Antibody Fv mutations and the surface of a rubredoxin

An exposed tryptophan on a strand is the landmark of this site on rubredoxin, a small iron-binding protein, here from Pseudomonadota. The loops around it mix hydrophobic side chains with charged and polar ones.

Target sequence: MGQPRFEGSYLGDRARLPDGARLECKICWWVYDPAEGDPVWQIEPGTPFTALPAHWRCPQCDGAADQFMVLGEDAA

Starting antibody Fv: VH: QVQLVQSGAEVKKPGASVKVSCKASGYTSTRRNIHWVRQAPGQGLEWMGYINLHGGYTKYAQNFQDRVTMTRDTSISTAYMELSRLRSDDTAVYYCARMGGKESVGFFAYWGQGTTVTVSS VL: DIVMSQSPSSLSASVGDRVTITCKSSQSVYDSDLDKNFFAWYQQKPGKSPKLLIYWASTRESGVPDRFSGSGSGTDFTLTISSLQPEDFATYYCQQNSYQMTFGQGTKLEIK

Computed backbone of the complex, before any changes:
Amino acid sequence: MGQPRFEGSYLGDRARLPDGARLECKICWWVYDPAEGDPVWQIEPGTPFTALPAHWRCPQCDGAADQFMVLGEDAA
Amino acid sequence: QVQLVQSGAEVKKPGASVKVSCKASGYTSTRRNIHWVRQAPGQGLEWMGYINLHGGYTKYAQNFQDRVTMTRDTSISTAYMELSRLRSDDTAVYYCARMGGKESVGFFAYWGQGTTVTVSS
Amino acid sequence: DIVMSQSPSSLSASVGDRVTITCKSSQSVYDSDLDKNFFAWYQQKPGKSPKLLIYWASTRESGVPDRFSGSGSGTDFTLTISSLQPEDFATYYCQQNSYQMTFGQGTKLEIK
Repeated sequence: MGQPRFEGSYLGDRARLPDGARLECKICWWVYDPAEGDPVWQIEPGTPFTALPAHWRCPQCDGAADQFMVLGEDAA
Repeated sequence: QVQLVQSGAEVKKPGASVKVSCKASGYTSTRRNIHWVRQAPGQGLEWMGYINLHGGYTKYAQNFQDRVTMTRDTSISTAYMELSRLRSDDTAVYYCARMGGKESVGFFAYWGQGTTVTVSS
Repeated sequence: DIVMSQSPSSLSASVGDRVTITCKSSQSVYDSDLDKNFFAWYQQKPGKSPKLLIYWASTRESGVPDRFSGSGSGTDFTLTISSLQPEDFATYYCQQNSYQMTFGQGTKLEIK
């Protein structure tokens, strides 16, 4: 592929994500940063993306978690 | 209702820096990304990057990577864009923009009024 | 980067005319998971900020008159104004945001 688009979770295997990985919503470009957590969903700072509730959605656009793409620098 | 209000016009010399502010207001969450888009006279729109107002994450367009810095002050819901080492071809109107709500998410439904930056010797 | 090419660069038309503006992207902006095109049209009048007209290729933004319609998918997109009004003179921009945001160069519409 010449120029990849955002993909879902890292290779479809969330267990491979580093705890500190940041992920960007492909719809609205909002970034989940574990260091910040997500106050809308009451997710405390320090929570890895893989530990988010199964039904968690982007707090900005309501996009599903599988529409989040690992930022290139944070991929394992 | 969402409003984006930008700082006033600036006149700068080559080599200087400019810092433009964009204050977001309204009933909607201040957790949104603020994007910056510029438009040189008689030219089209050029995306420069964004900053997340809550967490402060930034992403810059490649051709601005070395010269642009975006910051924010969450206490006043304000984003800043600073462009350094100005050249005459940086003369443009600089807009901040925000994506829409649920239906129009992904696209710029809200725009600031624009800030004219003139770079001349 | 995805290059967005608009055609024509400018045109003149009379009130009541049907106007068509096209935009081609160098790569597809269609997302099969969402079944949506990451594509929009904007209107900009002189001295004003751009205004969102059409998003997701074919959905009108609130307050946009029915005479504006968007169509197309993948790489080829069209904005149609079915009956041109005096307030429609402006420059029109297409935009994609599937990979780093880019805009078309613009189409200036002048009313005869």

Every structure and binding outcome here is a prediction from a modelled interface, not a measurement. Numbering runs sequentially along each chain and follows no antibody scheme.

In the starting model, heavy-chain Trp47 and Tyr50 and light-chain Met101 surrounded that tryptophan, the target's Trp29. The heavy chain also reached the target's Pro39, Val40 and Gln60, while light-chain CDR-L1 covered its Lys26 and Ile27. Each mutant was made from the best design up to that point, which I call the parent.

The first mutant had phenylalanine in place of light-chain Ser98, a CDR-L3 residue that only grazed the target's Arg5. By prediction, it probably bound about as well as the parent. The ring found no lasting partner, and salt bridges to the target's Asp62 and Lys26 dropped out elsewhere. The extra bulk seemed to have nothing to bury against, and serine stayed.

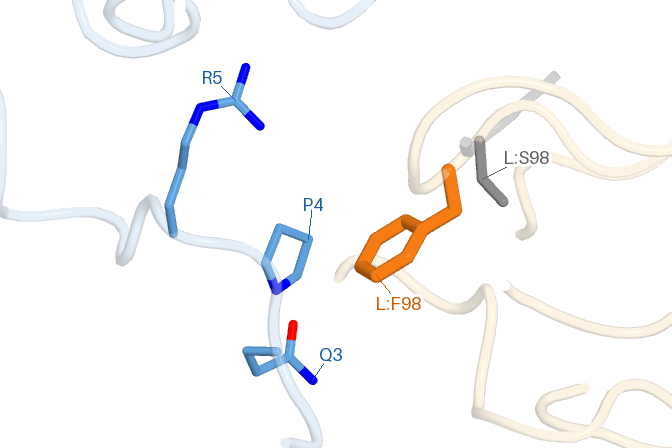
Phenylalanine in place of light-chain Ser98 near the target's Gln3, Pro4 and Arg5, with the old side chain gray, the new one orange and target residues blue. Each close-up shows one of several predicted models, with close polar atoms joined by dashes; the text goes by what most predictions agree on, which may be fewer bonds.

Serine in place of light-chain Phe38 came together with glycine in place of light-chain Ser98. The phenylalanine, in CDR-L1, had rested on the target's Lys26. Predicted affinity fell, and the pair was dropped. The complex could not be modelled reliably, so it is only an inference that losing the ring's cover over the lysine did the harm.

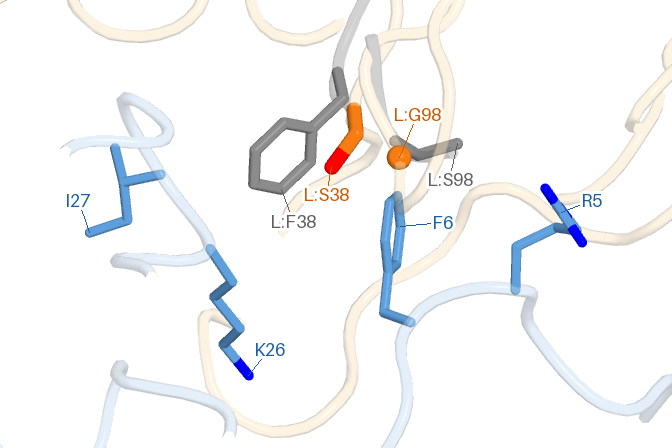
Serine and glycine in place of light-chain Phe38 and Ser98, with the target's Arg5, Phe6, Lys26 and Ile27.

Heavy-chain Asn52 in CDR-H2 brushed the target's Trp30. Putting glutamate in its place gave no real shift in computed binding. The glutamate lay against Trp30 and hydrogen bonded to it and to the target's Val31 backbone, but heavy-chain Arg31 lost its salt bridge to the target's Asp38. The gains and the loss may have cancelled, and the parent stood.

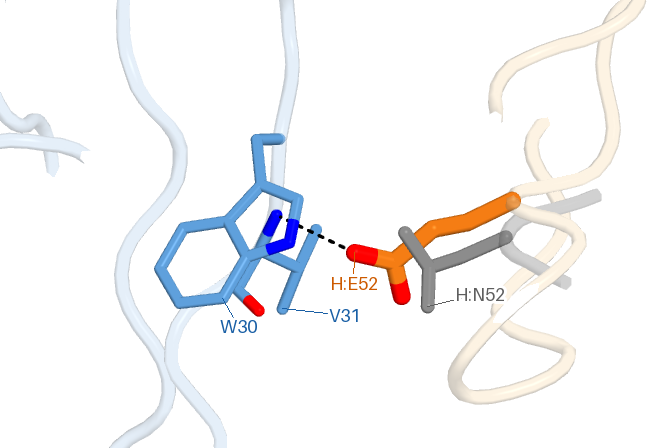
Glutamate in place of heavy-chain Asn52, with the target's Trp30 and Val31.

Next came methionine in place of heavy-chain Arg31, the CDR-H1 residue that paired with the target's Asp38 and leaned on its Val40. This was predicted to strengthen binding, and the mutant became the parent. Methionine gave up the salt bridge but nestled among the target's Trp30, Pro39, Val40 and Pro59, with a backbone hydrogen bond to Trp30. That patch is largely nonpolar, so burying a hydrophobic side chain there was probably worth more than an exposed charge pair.

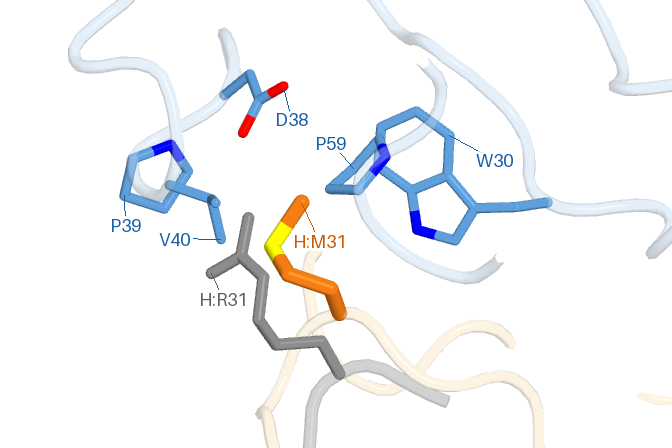
Methionine in place of heavy-chain Arg31, with the target's Trp30, Asp38, Pro39, Val40 and Pro59.

Light-chain Phe38 now lay across both Lys26 and Ile27 of the target. With isoleucine in its place, the modelled mutant looked like a worse binder than the parent and was set aside. Isoleucine scarcely reached Ile27, and light-chain Leu34 came off the target's Gln67, although light-chain Asn97 gained a hydrogen bond to the Ile27 backbone. Hydrophobicity alone was apparently no substitute for the ring's reach and flat face.

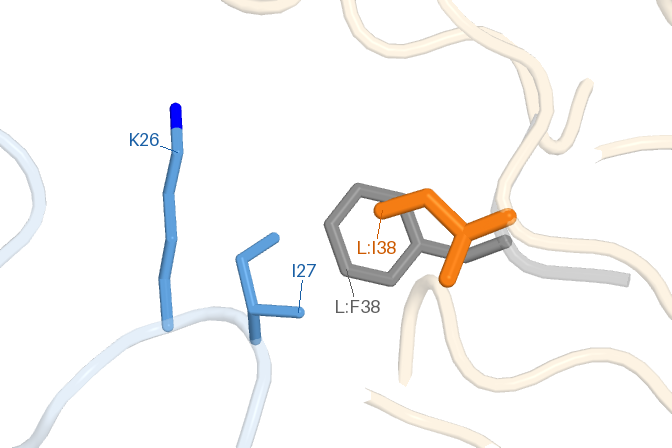
Isoleucine in place of light-chain Phe38, with the target's Lys26 and Ile27.

Glutamate in place of heavy-chain Arg32 was paired with threonine in place of light-chain Tyr99. The CDR-H1 arginine had lain against the target's Gln60 and hydrogen bonded to its backbone, while the CDR-L3 tyrosine skimmed the target's Arg5. According to the prediction, the pair made the binder no better or worse at holding the target, and neither was kept. Both new residues made only glancing contact, and heavy-chain Asn33 lost its backbone hydrogen bond to Gln60. The contacts do not explain why this cost so little.

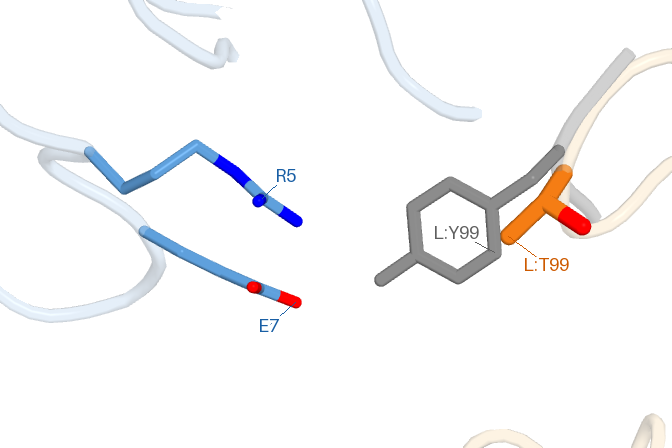
Threonine in place of light-chain Tyr99, with the target's Arg5 and Glu7.

A light-chain triple mutant put serine in place of Leu34, isoleucine in place of Gln100 and tyrosine in place of Met101. The CDR-L1 leucine had covered the target's Ile27 and Gln67. In CDR-L3, the methionine had pressed on the target's Trp29, which the glutamine just reached. By prediction, this mutant probably bound far worse, and it was discarded. No trustworthy bound structure emerged. Uncovering Ile27 and crowding Trp29 are both plausible causes, but the mutations cannot be judged separately.

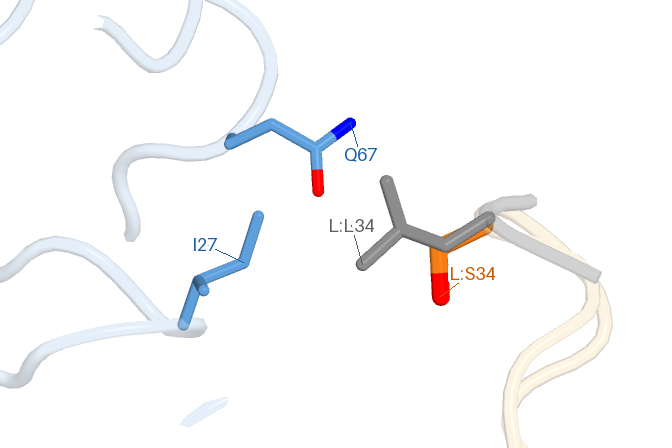
Serine in place of light-chain Leu34, with the target's Ile27 and Gln67.

The parent was then modified with arginine in place of heavy-chain Lys102, a CDR-H3 residue lying against the target's Asp62. Its computed affinity held steady. Arginine kept that contact and added a salt bridge to the aspartate, but exchanging one positive side chain for another probably offered little where water competes for the charges. Lysine stayed.

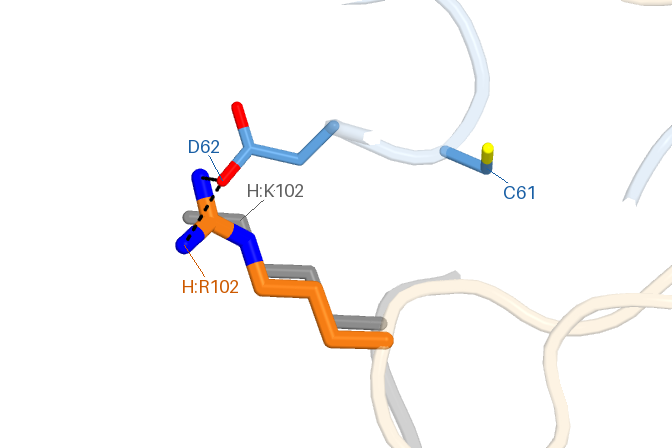
Arginine in place of heavy-chain Lys102, with the target's Cys61 and Asp62.

Heavy-chain His35 in CDR-H1 touched the target's Trp29. Introducing phenylalanine in its place brought no shift in predicted binding. The new ring met the same tryptophan and nothing else changed, which suggested that either ring served. Histidine was retained.

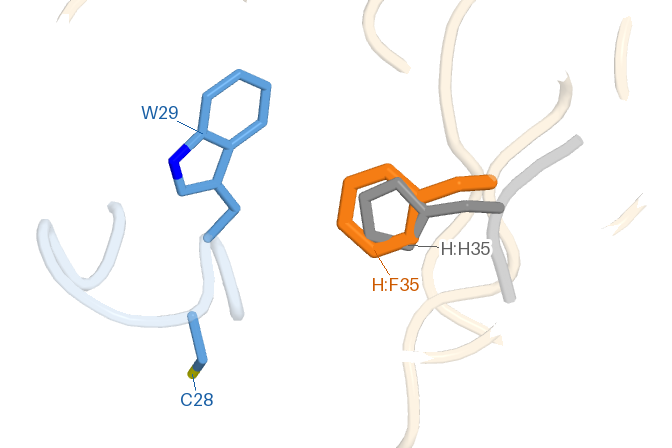
Phenylalanine in place of heavy-chain His35, with the target's Cys28 and Trp29.

Another mutant had proline in place of heavy-chain Val105, which sat in CDR-H3 against the target's Ile27 and Cys61. It was predicted to bind more strongly and became the parent. Proline kept both contacts, and light-chain Asp33 gained a hydrogen bond to the target's Gln67. Since the local partners were unchanged, one possible reason is that proline's restricted backbone steadied the loop in a shape that fitted.

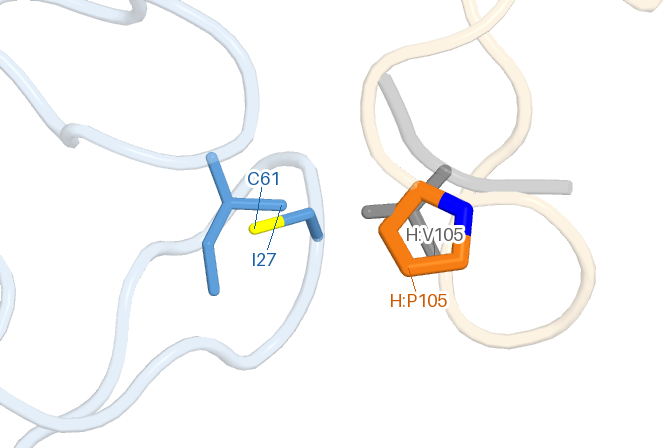
Proline in place of heavy-chain Val105, with the target's Ile27 and Cys61.

Aspartate in place of heavy-chain Tyr57 was combined with tyrosine in place of light-chain Trp56. The CDR-H2 tyrosine had spread over the target's Arg22, Val31 and Leu71, and the CDR-L2 tryptophan had met its Ile27. The prediction had this mutant worse at holding the target, so the parent stood. Aspartate formed a salt bridge with Arg22 but abandoned the hydrophobic contacts and sat near the like charge of the target's Asp33. The smaller light-chain ring hardly reached Ile27. Heavy-chain His35 also left the target's Trp29, and heavy-chain Tyr50 lost its hydrogen bond to the target's Glu24. Lost packing at either mutated position could have been responsible.

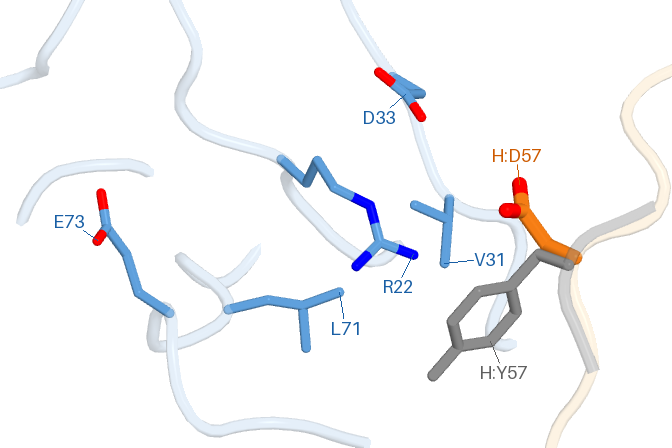
Aspartate in place of heavy-chain Tyr57, with the target's Arg22, Val31, Asp33 and Leu71.

Tyrosine in place of heavy-chain Arg32 came with glycine in place of light-chain Gln100. The arginine still held the target's Gln60 by contact and a hydrogen bond, and the light-chain glutamine was at the fringe of the target's Trp29. In the model this looked like a better binder than the parent, and both mutations were carried forward. Tyrosine lay against Gln60 without the hydrogen bond, glycine remained marginal to Trp29, and heavy-chain His35 lost contact with that tryptophan. The contacts offer no clear explanation, though a ring may suit Gln60 or glycine may have relaxed CDR-L3.

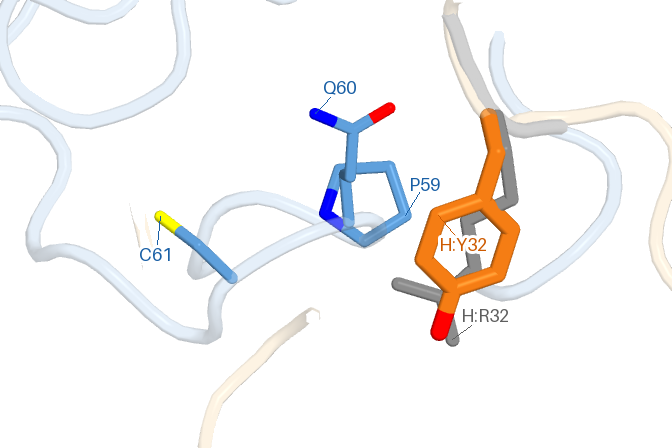
Tyrosine in place of heavy-chain Arg32, with the target's Pro59, Gln60 and Cys61.

The next mutant had isoleucine in place of heavy-chain Met31, threonine in place of light-chain Asn97 and phenylalanine in place of light-chain Met101. Met31 had filled the target's patch of Trp30, Pro39, Val40 and Pro59. Asn97 had lightly touched the target's Ile27 and Trp29, and Met101 had rested on Trp29. Together the mutations gave an improvement in predicted binding, and all were kept. Isoleucine preserved the backbone hydrogen bond to Trp30 while trading packing on that residue for the target's Gln60. Threonine made a backbone hydrogen bond to Trp29, and phenylalanine and heavy-chain Lys59 settled against that tryptophan as heavy-chain Trp47 and Tyr50 stopped packing there. A better fit at either patch could account for the gain.

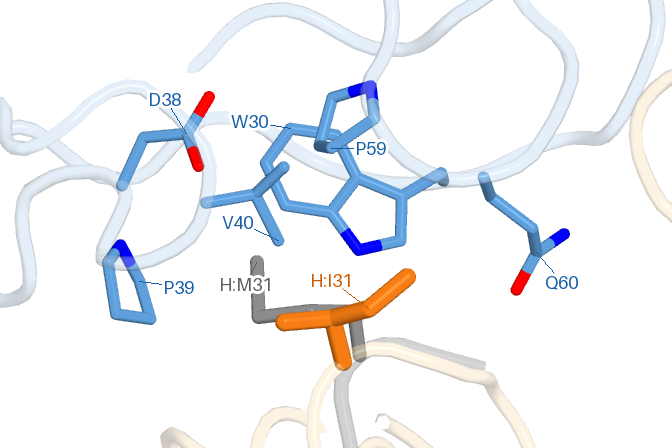
Isoleucine in place of heavy-chain Met31, with the target's Trp30, Pro39, Val40, Pro59 and Gln60.

Serine in place of heavy-chain Tyr32, isoleucine in place of heavy-chain Gly106 and glutamine in place of light-chain Phe38 were then tried together. On the target, the tyrosine had contacted Gln60, the CDR-H3 glycine had skirted Ile27 and Cys28, and the phenylalanine had covered Lys26 and Ile27. The set was predicted to weaken binding greatly and was dropped. Isoleucine did pack against Ile27 and Cys28, but serine barely reached Gln60 and glutamine held no stable contact. The light chain also lost its hold on the target's Gln67 and its hydrogen bond to the target's Trp29. New heavy-chain contacts with Trp29 and a salt bridge from light-chain Asp33 to Lys26 did not compensate. Removing both aromatic rings was a likely cause, though replacing the glycine may also have strained its loop.

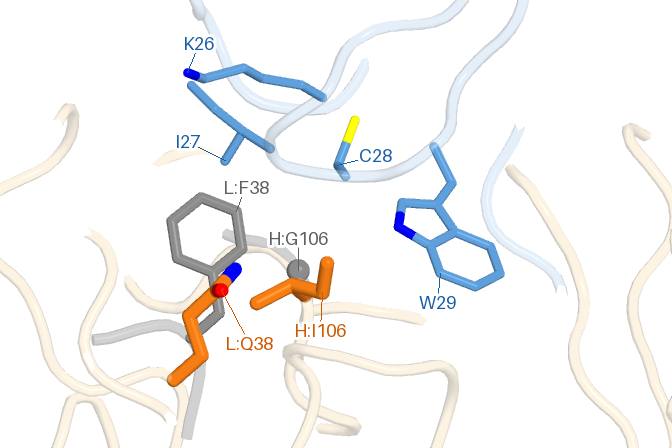
Isoleucine in place of heavy-chain Gly106 and glutamine in place of light-chain Phe38, with the target's Lys26, Ile27, Cys28 and Trp29.

Methionine went in place of heavy-chain Asn52, still in faint contact with the target's Trp30. As modelled, the mutant probably bound about equally, and asparagine stayed. Methionine lay on the target's Trp30 and Val31, heavy-chain Tyr50 returned to its Trp29, and heavy-chain His54 hydrogen bonded to its Gly37 backbone. However, heavy-chain Ile31 slipped off the target's Pro39 and Gln60, and light-chain Thr97 lost its hydrogen bond. As with glutamate, a longer side chain here seemed to gain contacts at the expense of heavy-chain position 31.

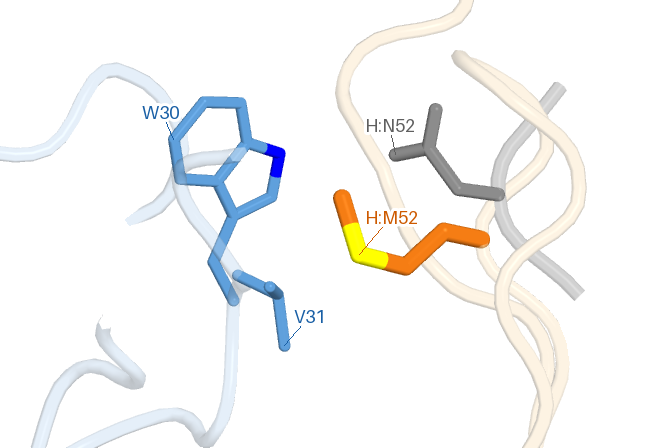
Methionine in place of heavy-chain Asn52, with the target's Trp30 and Val31.

The best design overall carried heavy-chain Ile31, Tyr32 and Pro105 with light-chain Thr97, Gly100 and Phe101. It was predicted to bind far better than the start, and its interface was modelled with confidence.

Its sequence: VH: QVQLVQSGAEVKKPGASVKVSCKASGYTSTIYNIHWVRQAPGQGLEWMGYINLHGGYTKYAQNFQDRVTMTRDTSISTAYMELSRLRSDDTAVYYCARMGGKESPGFFAYWGQGTTVTVSS VL: DIVMSQSPSSLSASVGDRVTITCKSSQSVYDSDLDKNFFAWYQQKPGKSPKLLIYWASTRESGVPDRFSGSGSGTDFTLTISSLQPEDFATYYCQQTSYGFTFGQGTKLEIK

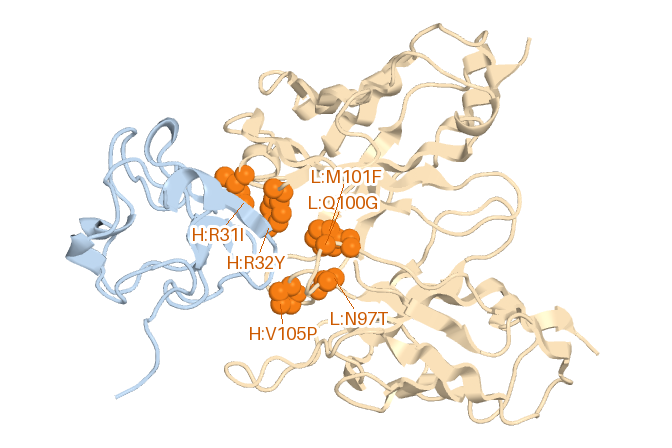
The whole final complex, with the target pale blue, the binder pale orange and side chains that differ from the start as orange spheres.

For this target, the predictions favored a hydrophobic side chain at heavy-chain position 31 against the target's Pro39, Val40 and Pro59, proline at heavy-chain 105 against its Ile27 and Cys61, and phenylalanine at light-chain 38 over its Lys26 and Ile27. Single mutations supported each of these. Support came only from combined mutations for tyrosine at heavy-chain 32 on the target's Gln60, tyrosine at heavy-chain 57 on its Val31 and Leu71, leucine at light-chain 34 on its Ile27 and Gln67, and light-chain Thr97 and Phe101 at its Trp29. Salt bridges from heavy-chain Lys59 to the target's Glu24 and from light-chain Asp31 to its Lys26 accompanied this packing but were never tested.

The predictions generally disfavored trading the interface's aromatic rings for smaller or polar side chains, and every mutant that lost light-chain Phe38 fared worse. Adding a salt bridge at heavy-chain 102, or bulk at heavy-chain 52 or light-chain 98, brought no expected benefit. What they mainly rewarded was close nonpolar cover on the target's exposed hydrophobic patches.